Mutations in an antibody Fv against ribosomal protein uL29

The target was large ribosomal subunit protein uL29 from Chloroflexota: MAGNMSEIRRMTDDEIRKAIDDAKRELFNLRFQWSSGQLEDSTRMRKIRKNIARYLTVLRERELAAAVVQEESNAE

The starting Fv, numbered sequentially along each chain, was: VH: QVQLKESGPGLVAPSQSLSITCTVSGLSLRRYILNWVRQPPGKGLEWLGMIDGKGETTYNSTLKSRLSISKDNSKSQIFLKMNSLQTIDDARYYCVRNDPFGDTFDYWGQGTLVTVSA VL: QAVVTQESALTTSPGETVTLTCRSSTGAVTAANFPNWVQEKPDHLFTGLIGAMGSRAPGVPARFSGSLIGDKAALTITGAQTEDEAIYFCALDYNDLWVFGGGTKLTVL

All structures and outcomes here were predicted by computation, and none was measured.

Following heavy-chain F101Y + light-chain F34P + light-chain D96T, the target was predicted to be bound far worse than by the starting design. Heavy-chain Phe101 had nestled against target Arg31, Trp34 and Met45; tyrosine reached Leu27 but lost Trp34. In the light chain, proline gave up the packing of Phe34 against target Arg49, Lys50 and Ala53, and threonine removed salt bridges to target Arg46 and Lys50. Any of these losses could have mattered, and the start remained the working design.

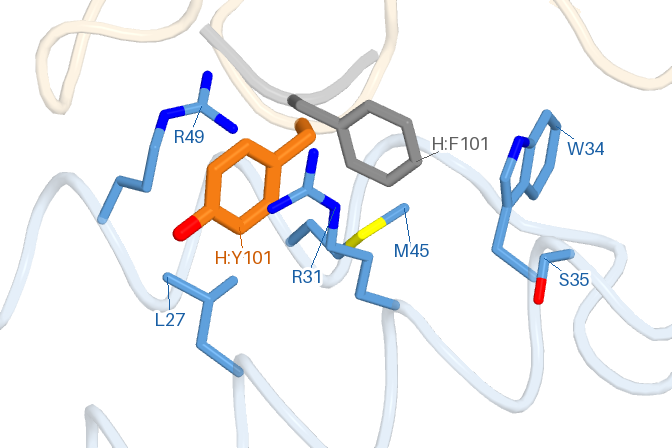
Heavy-chain F101Y near target Arg31, Trp34 and Met45, with the old side chain gray, the new one orange and target residues blue. The close-ups each come from a single predicted structure, whose polar contacts are dashed; the text follows the consensus of the predictions, so the two can differ.

With heavy-chain R31Y + heavy-chain L34I + light-chain A32V, predicted binding improved. Heavy-chain Tyr31 still lay against target Trp34, though without arginine's hydrogen bond to its backbone, and heavy-chain residue 34 made no lasting contact either way. Light-chain Val32 settled against target Ala53 and Arg54, on a helix that alanine had only grazed. Fuller packing may have helped, although no mutation was tested alone. This mutant became the working design.

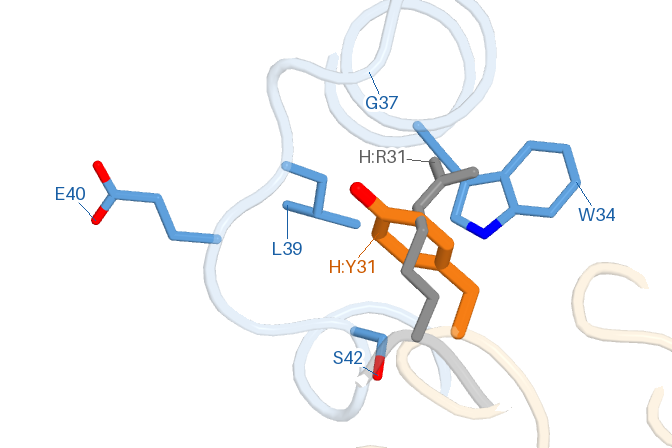
Heavy-chain R31Y near target Trp34, Leu39 and Ser42.

Modelled binding by the heavy-chain Y32R + F101Q + D103E mutant trailed far behind that of the working design. Arg32 kept the contact with target Trp34, and Glu103 formed salt bridges to target Arg46 as well as Arg49. Gln101, however, lost the ring's contacts with target Arg31 and Met45, suggesting that a polar amide filled this site poorly. The mutations were dropped.

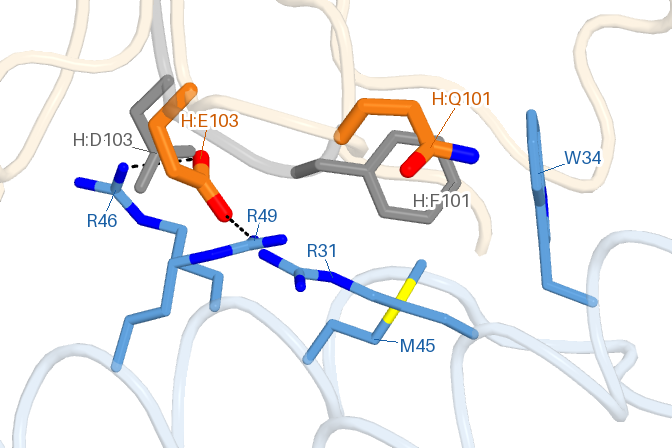
Heavy-chain F101Q + D103E near target Arg31, Trp34, Met45, Arg46 and Arg49.

The read on heavy-chain Y32R + light-chain F34L + light-chain M53Y was a probable large loss in predicted affinity. Heavy-chain Tyr32 had touched target Trp34, while light-chain Phe34 and Met53 had covered the target helix from Arg49 to Leu56. The mutant could not be placed reliably on the target, so no new contacts could explain the loss, and it was set aside.

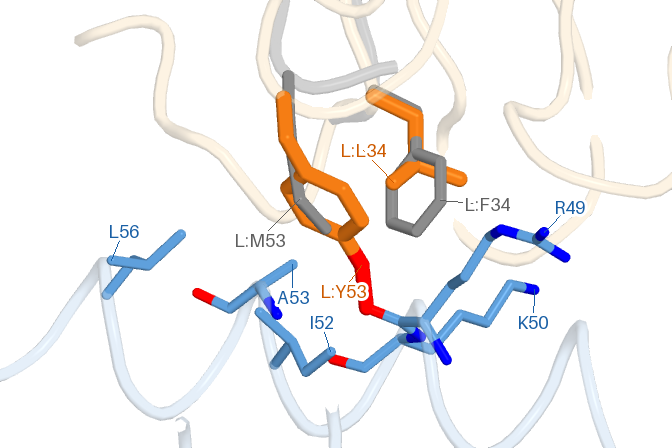
Light-chain F34L + M53Y near target Arg49, Lys50, Ile52 and Leu56.

Heavy-chain P100V + heavy-chain F101W + light-chain A31K, applied to the working design, yielded a looser predicted binder and were not kept. Both heavy-chain positions lost their backbone hydrogen bonds to target Arg49, and Trp101 no longer met target Trp34. Light-chain Lys31 retained alanine's contacts. Removing a rigid proline and enlarging its neighbour may have reshaped CDR-H3.

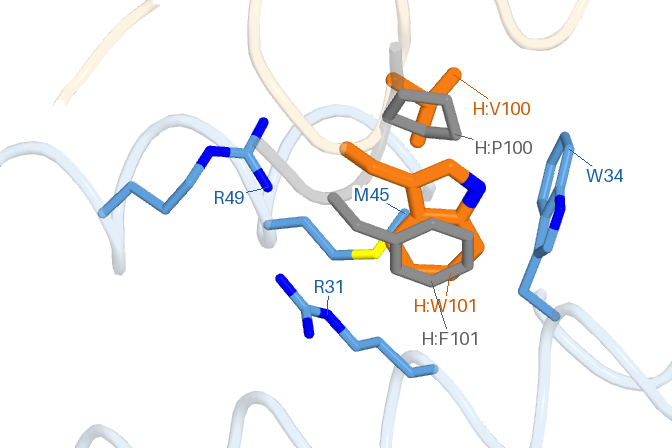
Heavy-chain P100V + F101W near target Arg31, Trp34, Met45 and Arg49.

Engineered into the working design, heavy-chain R30E + heavy-chain G53A + light-chain A31K greatly loosened computed binding. In the heavy chain, Glu30 lost a backbone hydrogen bond to target Ser42, and Ala53 stayed marginal to the interface. Light-chain Lys31 kept target Leu56 but lost target Ala53. Backbone hydrogen bonds to target Arg49 and Arg60 also disappeared, so the cost may have been spread widely. The working design stood.

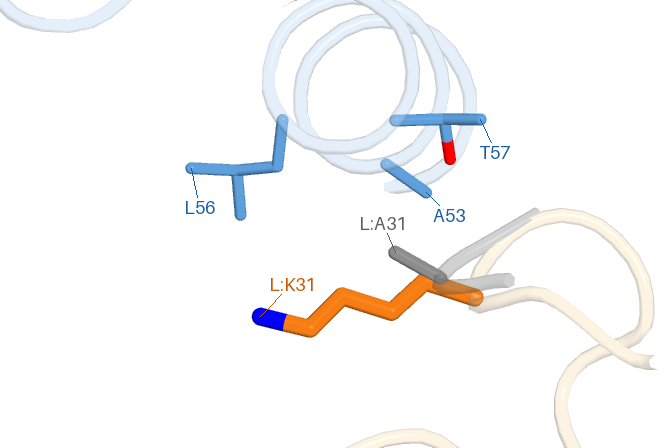
Light-chain A31K near target Ala53, Leu56 and Thr57.

After heavy-chain Y31Q + K54D + P100R, the target was expected to be bound far more weakly. Tyr31 and Pro100 had both rested against target Trp34, and Lys54 had paired with target Asp41. An acid facing that aspartate and an arginine near target Arg49 could both have been repelled, but no dependable bound structure emerged to check this. None was retained.

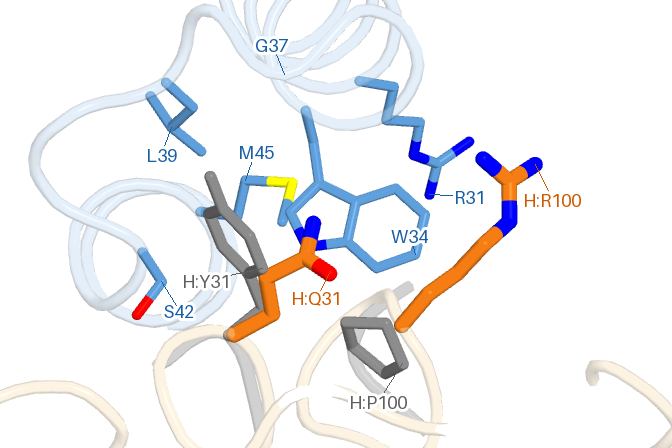
Heavy-chain Y31Q + P100R, laid onto the working design's pose, near target Arg31, Trp34 and Met45.

As for heavy-chain K54E, predicted binding suffered. Lysine had formed a salt bridge with target Asp41 and touched Thr43, despite sitting near target Lys47. Glutamate instead put a negative charge beside Asp41. As the only mutation, it pointed to a preference for complementing that aspartate, and lysine stayed.

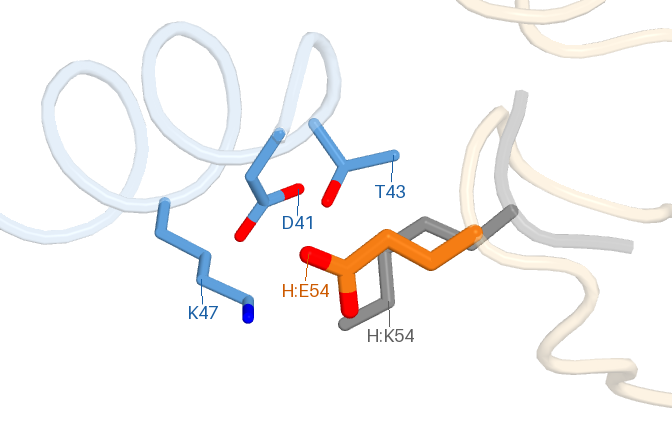
Heavy-chain K54E near target Asp41, Thr43 and Lys47.

Computed binding by the heavy-chain P100D + light-chain A31E + light-chain V32G mutant fell far short of the working design's. Heavy-chain Pro100 had contacted target Trp34, and the two light-chain residues had covered target Ala53, Arg54 and Leu56. Two acids and a glycine plausibly spoiled this nonpolar packing, though the mutant's placement was too uncertain to tell. It was discarded.

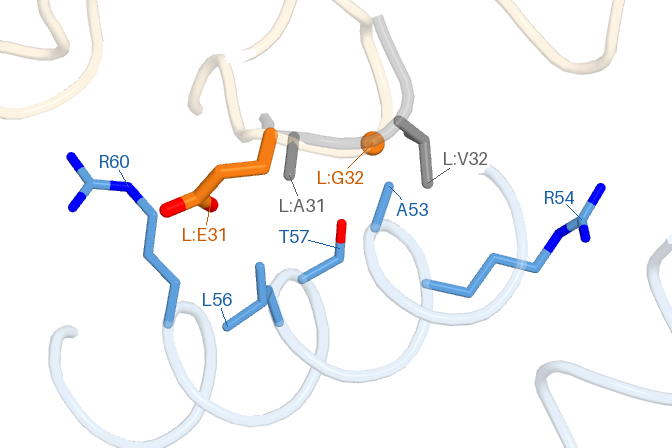
Light-chain A31E + V32G near target Ala53, Arg54 and Leu56.

For light-chain M53L, the prediction was a likely gain in affinity. Leucine kept methionine's contacts with target Arg49, Ile52 and Ala53 but no longer reached Leu56. Nearby, light-chain Val32 gained a backbone hydrogen bond to target Lys50, while hydrogen bonds to target Ser42 and Thr57 were lost elsewhere. These exchanges did not clearly explain the gain; the branched, less flexible leucine may have fitted the helix better. The mutation was carried forward.

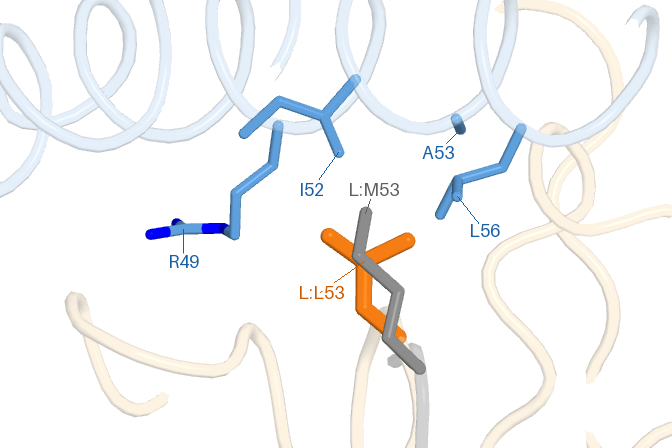
Light-chain M53L near target Arg49, Ile52, Ala53 and Leu56.

Heavy-chain Y31A + D52T + K54R yielded a binder predicted to be about equivalent to the working design. Ala31 still touched target Trp34 and traded contact with Glu40 for backbone hydrogen bonding to Ser42. Thr52 met target Thr43 as aspartate had, and Arg54 formed a salt bridge with target Asp41. The mutations were either tolerated or offset one another, and the working design was unchanged.

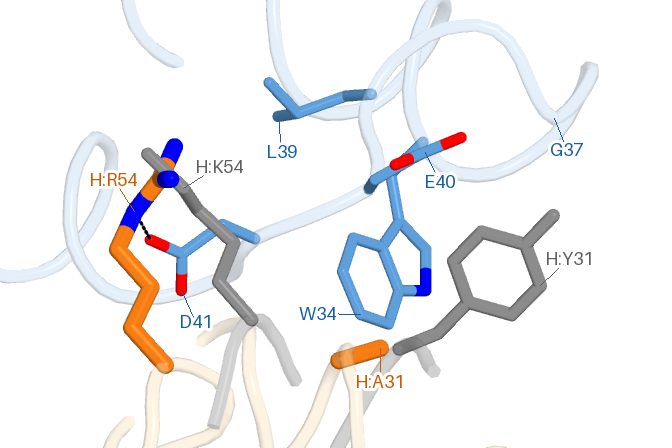
Heavy-chain Y31A + K54R near target Trp34, Glu40 and Asp41.

Built into the working design, heavy-chain R30K + N98Q + F105L tightened modelled binding. Lys30 remained peripheral, Gln98 just brushed target Arg46, and residue 105 had no stable target contact before or after. Heavy-chain Tyr31 exchanged target Glu40 for Leu39 and Ser42, while heavy-chain Tyr32 and Pro100 left target Trp34. The benefit may therefore have been indirect, through loop positioning. All three mutations were kept.

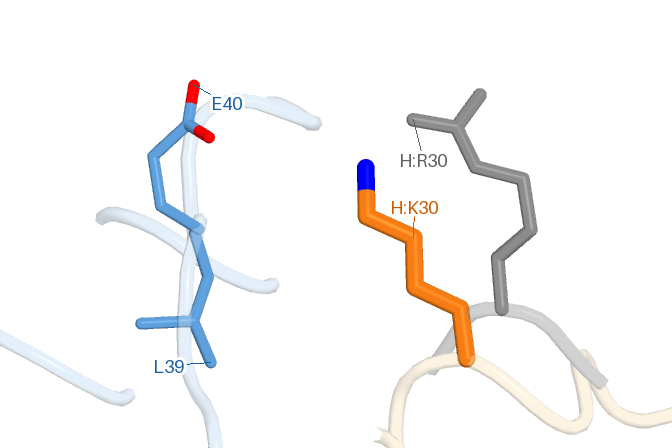
Heavy-chain R30K near target Leu39 and Glu40.

Following heavy-chain K54R + G102I + D103H, the target was predicted to be bound less well. Arg54 preserved the salt bridge to target Asp41 and added a hydrogen bond to Thr43, while Ile102 found no lasting partner. His103 lost aspartate's salt bridges to target Arg46 and Arg49, the likeliest cause, although replacing glycine could also have strained the loop. The mutant was not adopted.

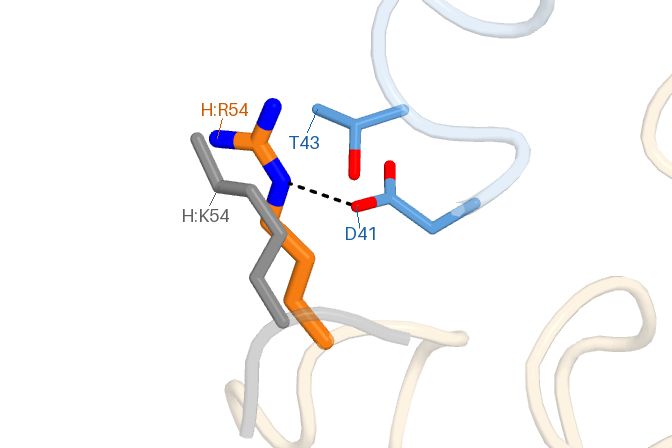
Heavy-chain K54R near target Asp41 and Thr43.

In the case of light-chain L53D, computed binding suffered badly. Leucine had lain against target Arg49, Ile52 and Ala53, whereas aspartate held none of them. Despite the arginine's charge, this patch appeared to call for a hydrophobic side chain, as both methionine and leucine had supplied. Leucine was retained.

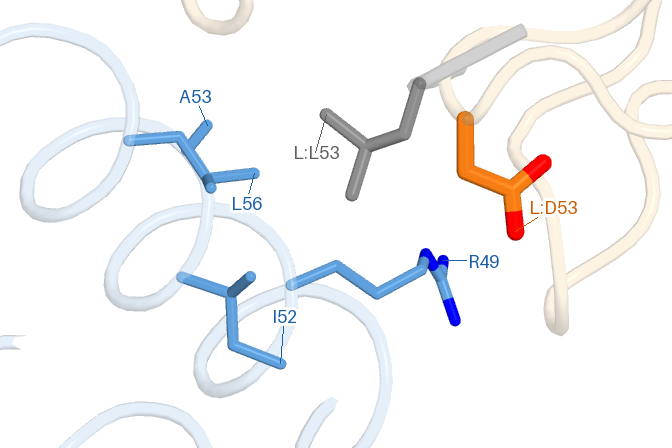
Light-chain L53D near target Arg49, Ile52 and Ala53.

Predicted binding by the heavy-chain Y31E mutant trailed that of the working design. Glutamate kept target Trp34 but lost the packing against Leu39 and Ser42 and the backbone hydrogen bond to Ser42. Since alanine had been tolerated in combination, the trouble may have been negative charge near target Glu40 and Asp41 as much as the missing ring. Tyrosine stayed.

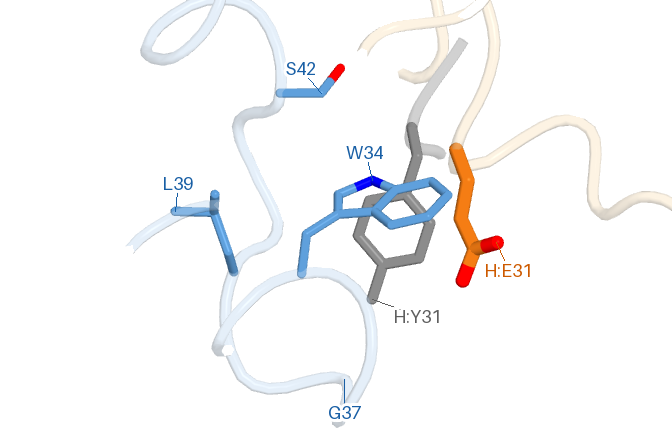
Heavy-chain Y31E near target Trp34, Leu39 and Ser42.

The best design, with a confidently modelled interface and far better predicted binding than the start, carried heavy-chain R30K + R31Y + L34I + N98Q + F105L and light-chain A32V + M53L: VH: QVQLKESGPGLVAPSQSLSITCTVSGLSLKYYIINWVRQPPGKGLEWLGMIDGKGETTYNSTLKSRLSISKDNSKSQIFLKMNSLQTIDDARYYCVRQDPFGDTLDYWGQGTLVTVSA VL: QAVVTQESALTTSPGETVTLTCRSSTGAVTAVNFPNWVQEKPDHLFTGLIGALGSRAPGVPARFSGSLIGDKAALTITGAQTEDEAIYFCALDYNDLWVFGGGTKLTVL

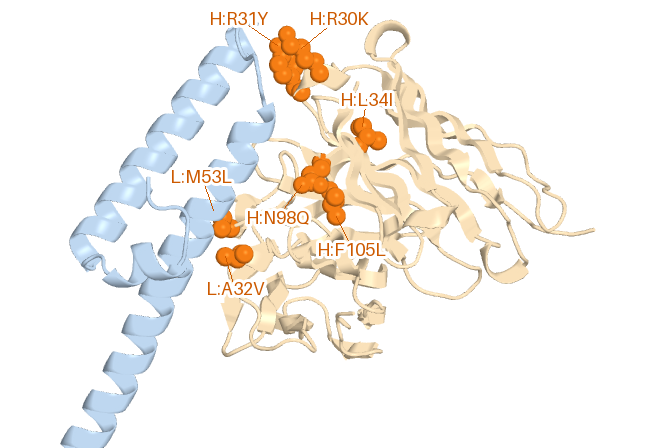
The final complex, with the target pale blue, the binder pale orange and side chains that differ from the start as orange spheres.

Overall, the predictions favored nonpolar packing along the target's helices, combined with locally matched charges. In the heavy chain, that meant Phe101 against target Arg31, Trp34 and Met45, Pro100 with its backbone bonded to target Arg49, and an uncharged residue such as Tyr31 beside target Trp34. In the light chain, Ala31, Val32, Phe34 and Leu53 covered the target from Arg49 to Arg54. Heavy-chain Asp103 and light-chain Asp93 and Asp96 answered the target's basic cluster of Arg46, Arg49 and Lys50, while a positive residue at heavy-chain 54 suited target Asp41.

Single mutations argued most clearly against acids at light-chain 53 and heavy-chain 31 and 54. The predictions also disfavored replacing heavy-chain Pro100, Phe101 or Asp103, or light-chain Ala31 or Phe34, although those were only ever changed alongside other residues.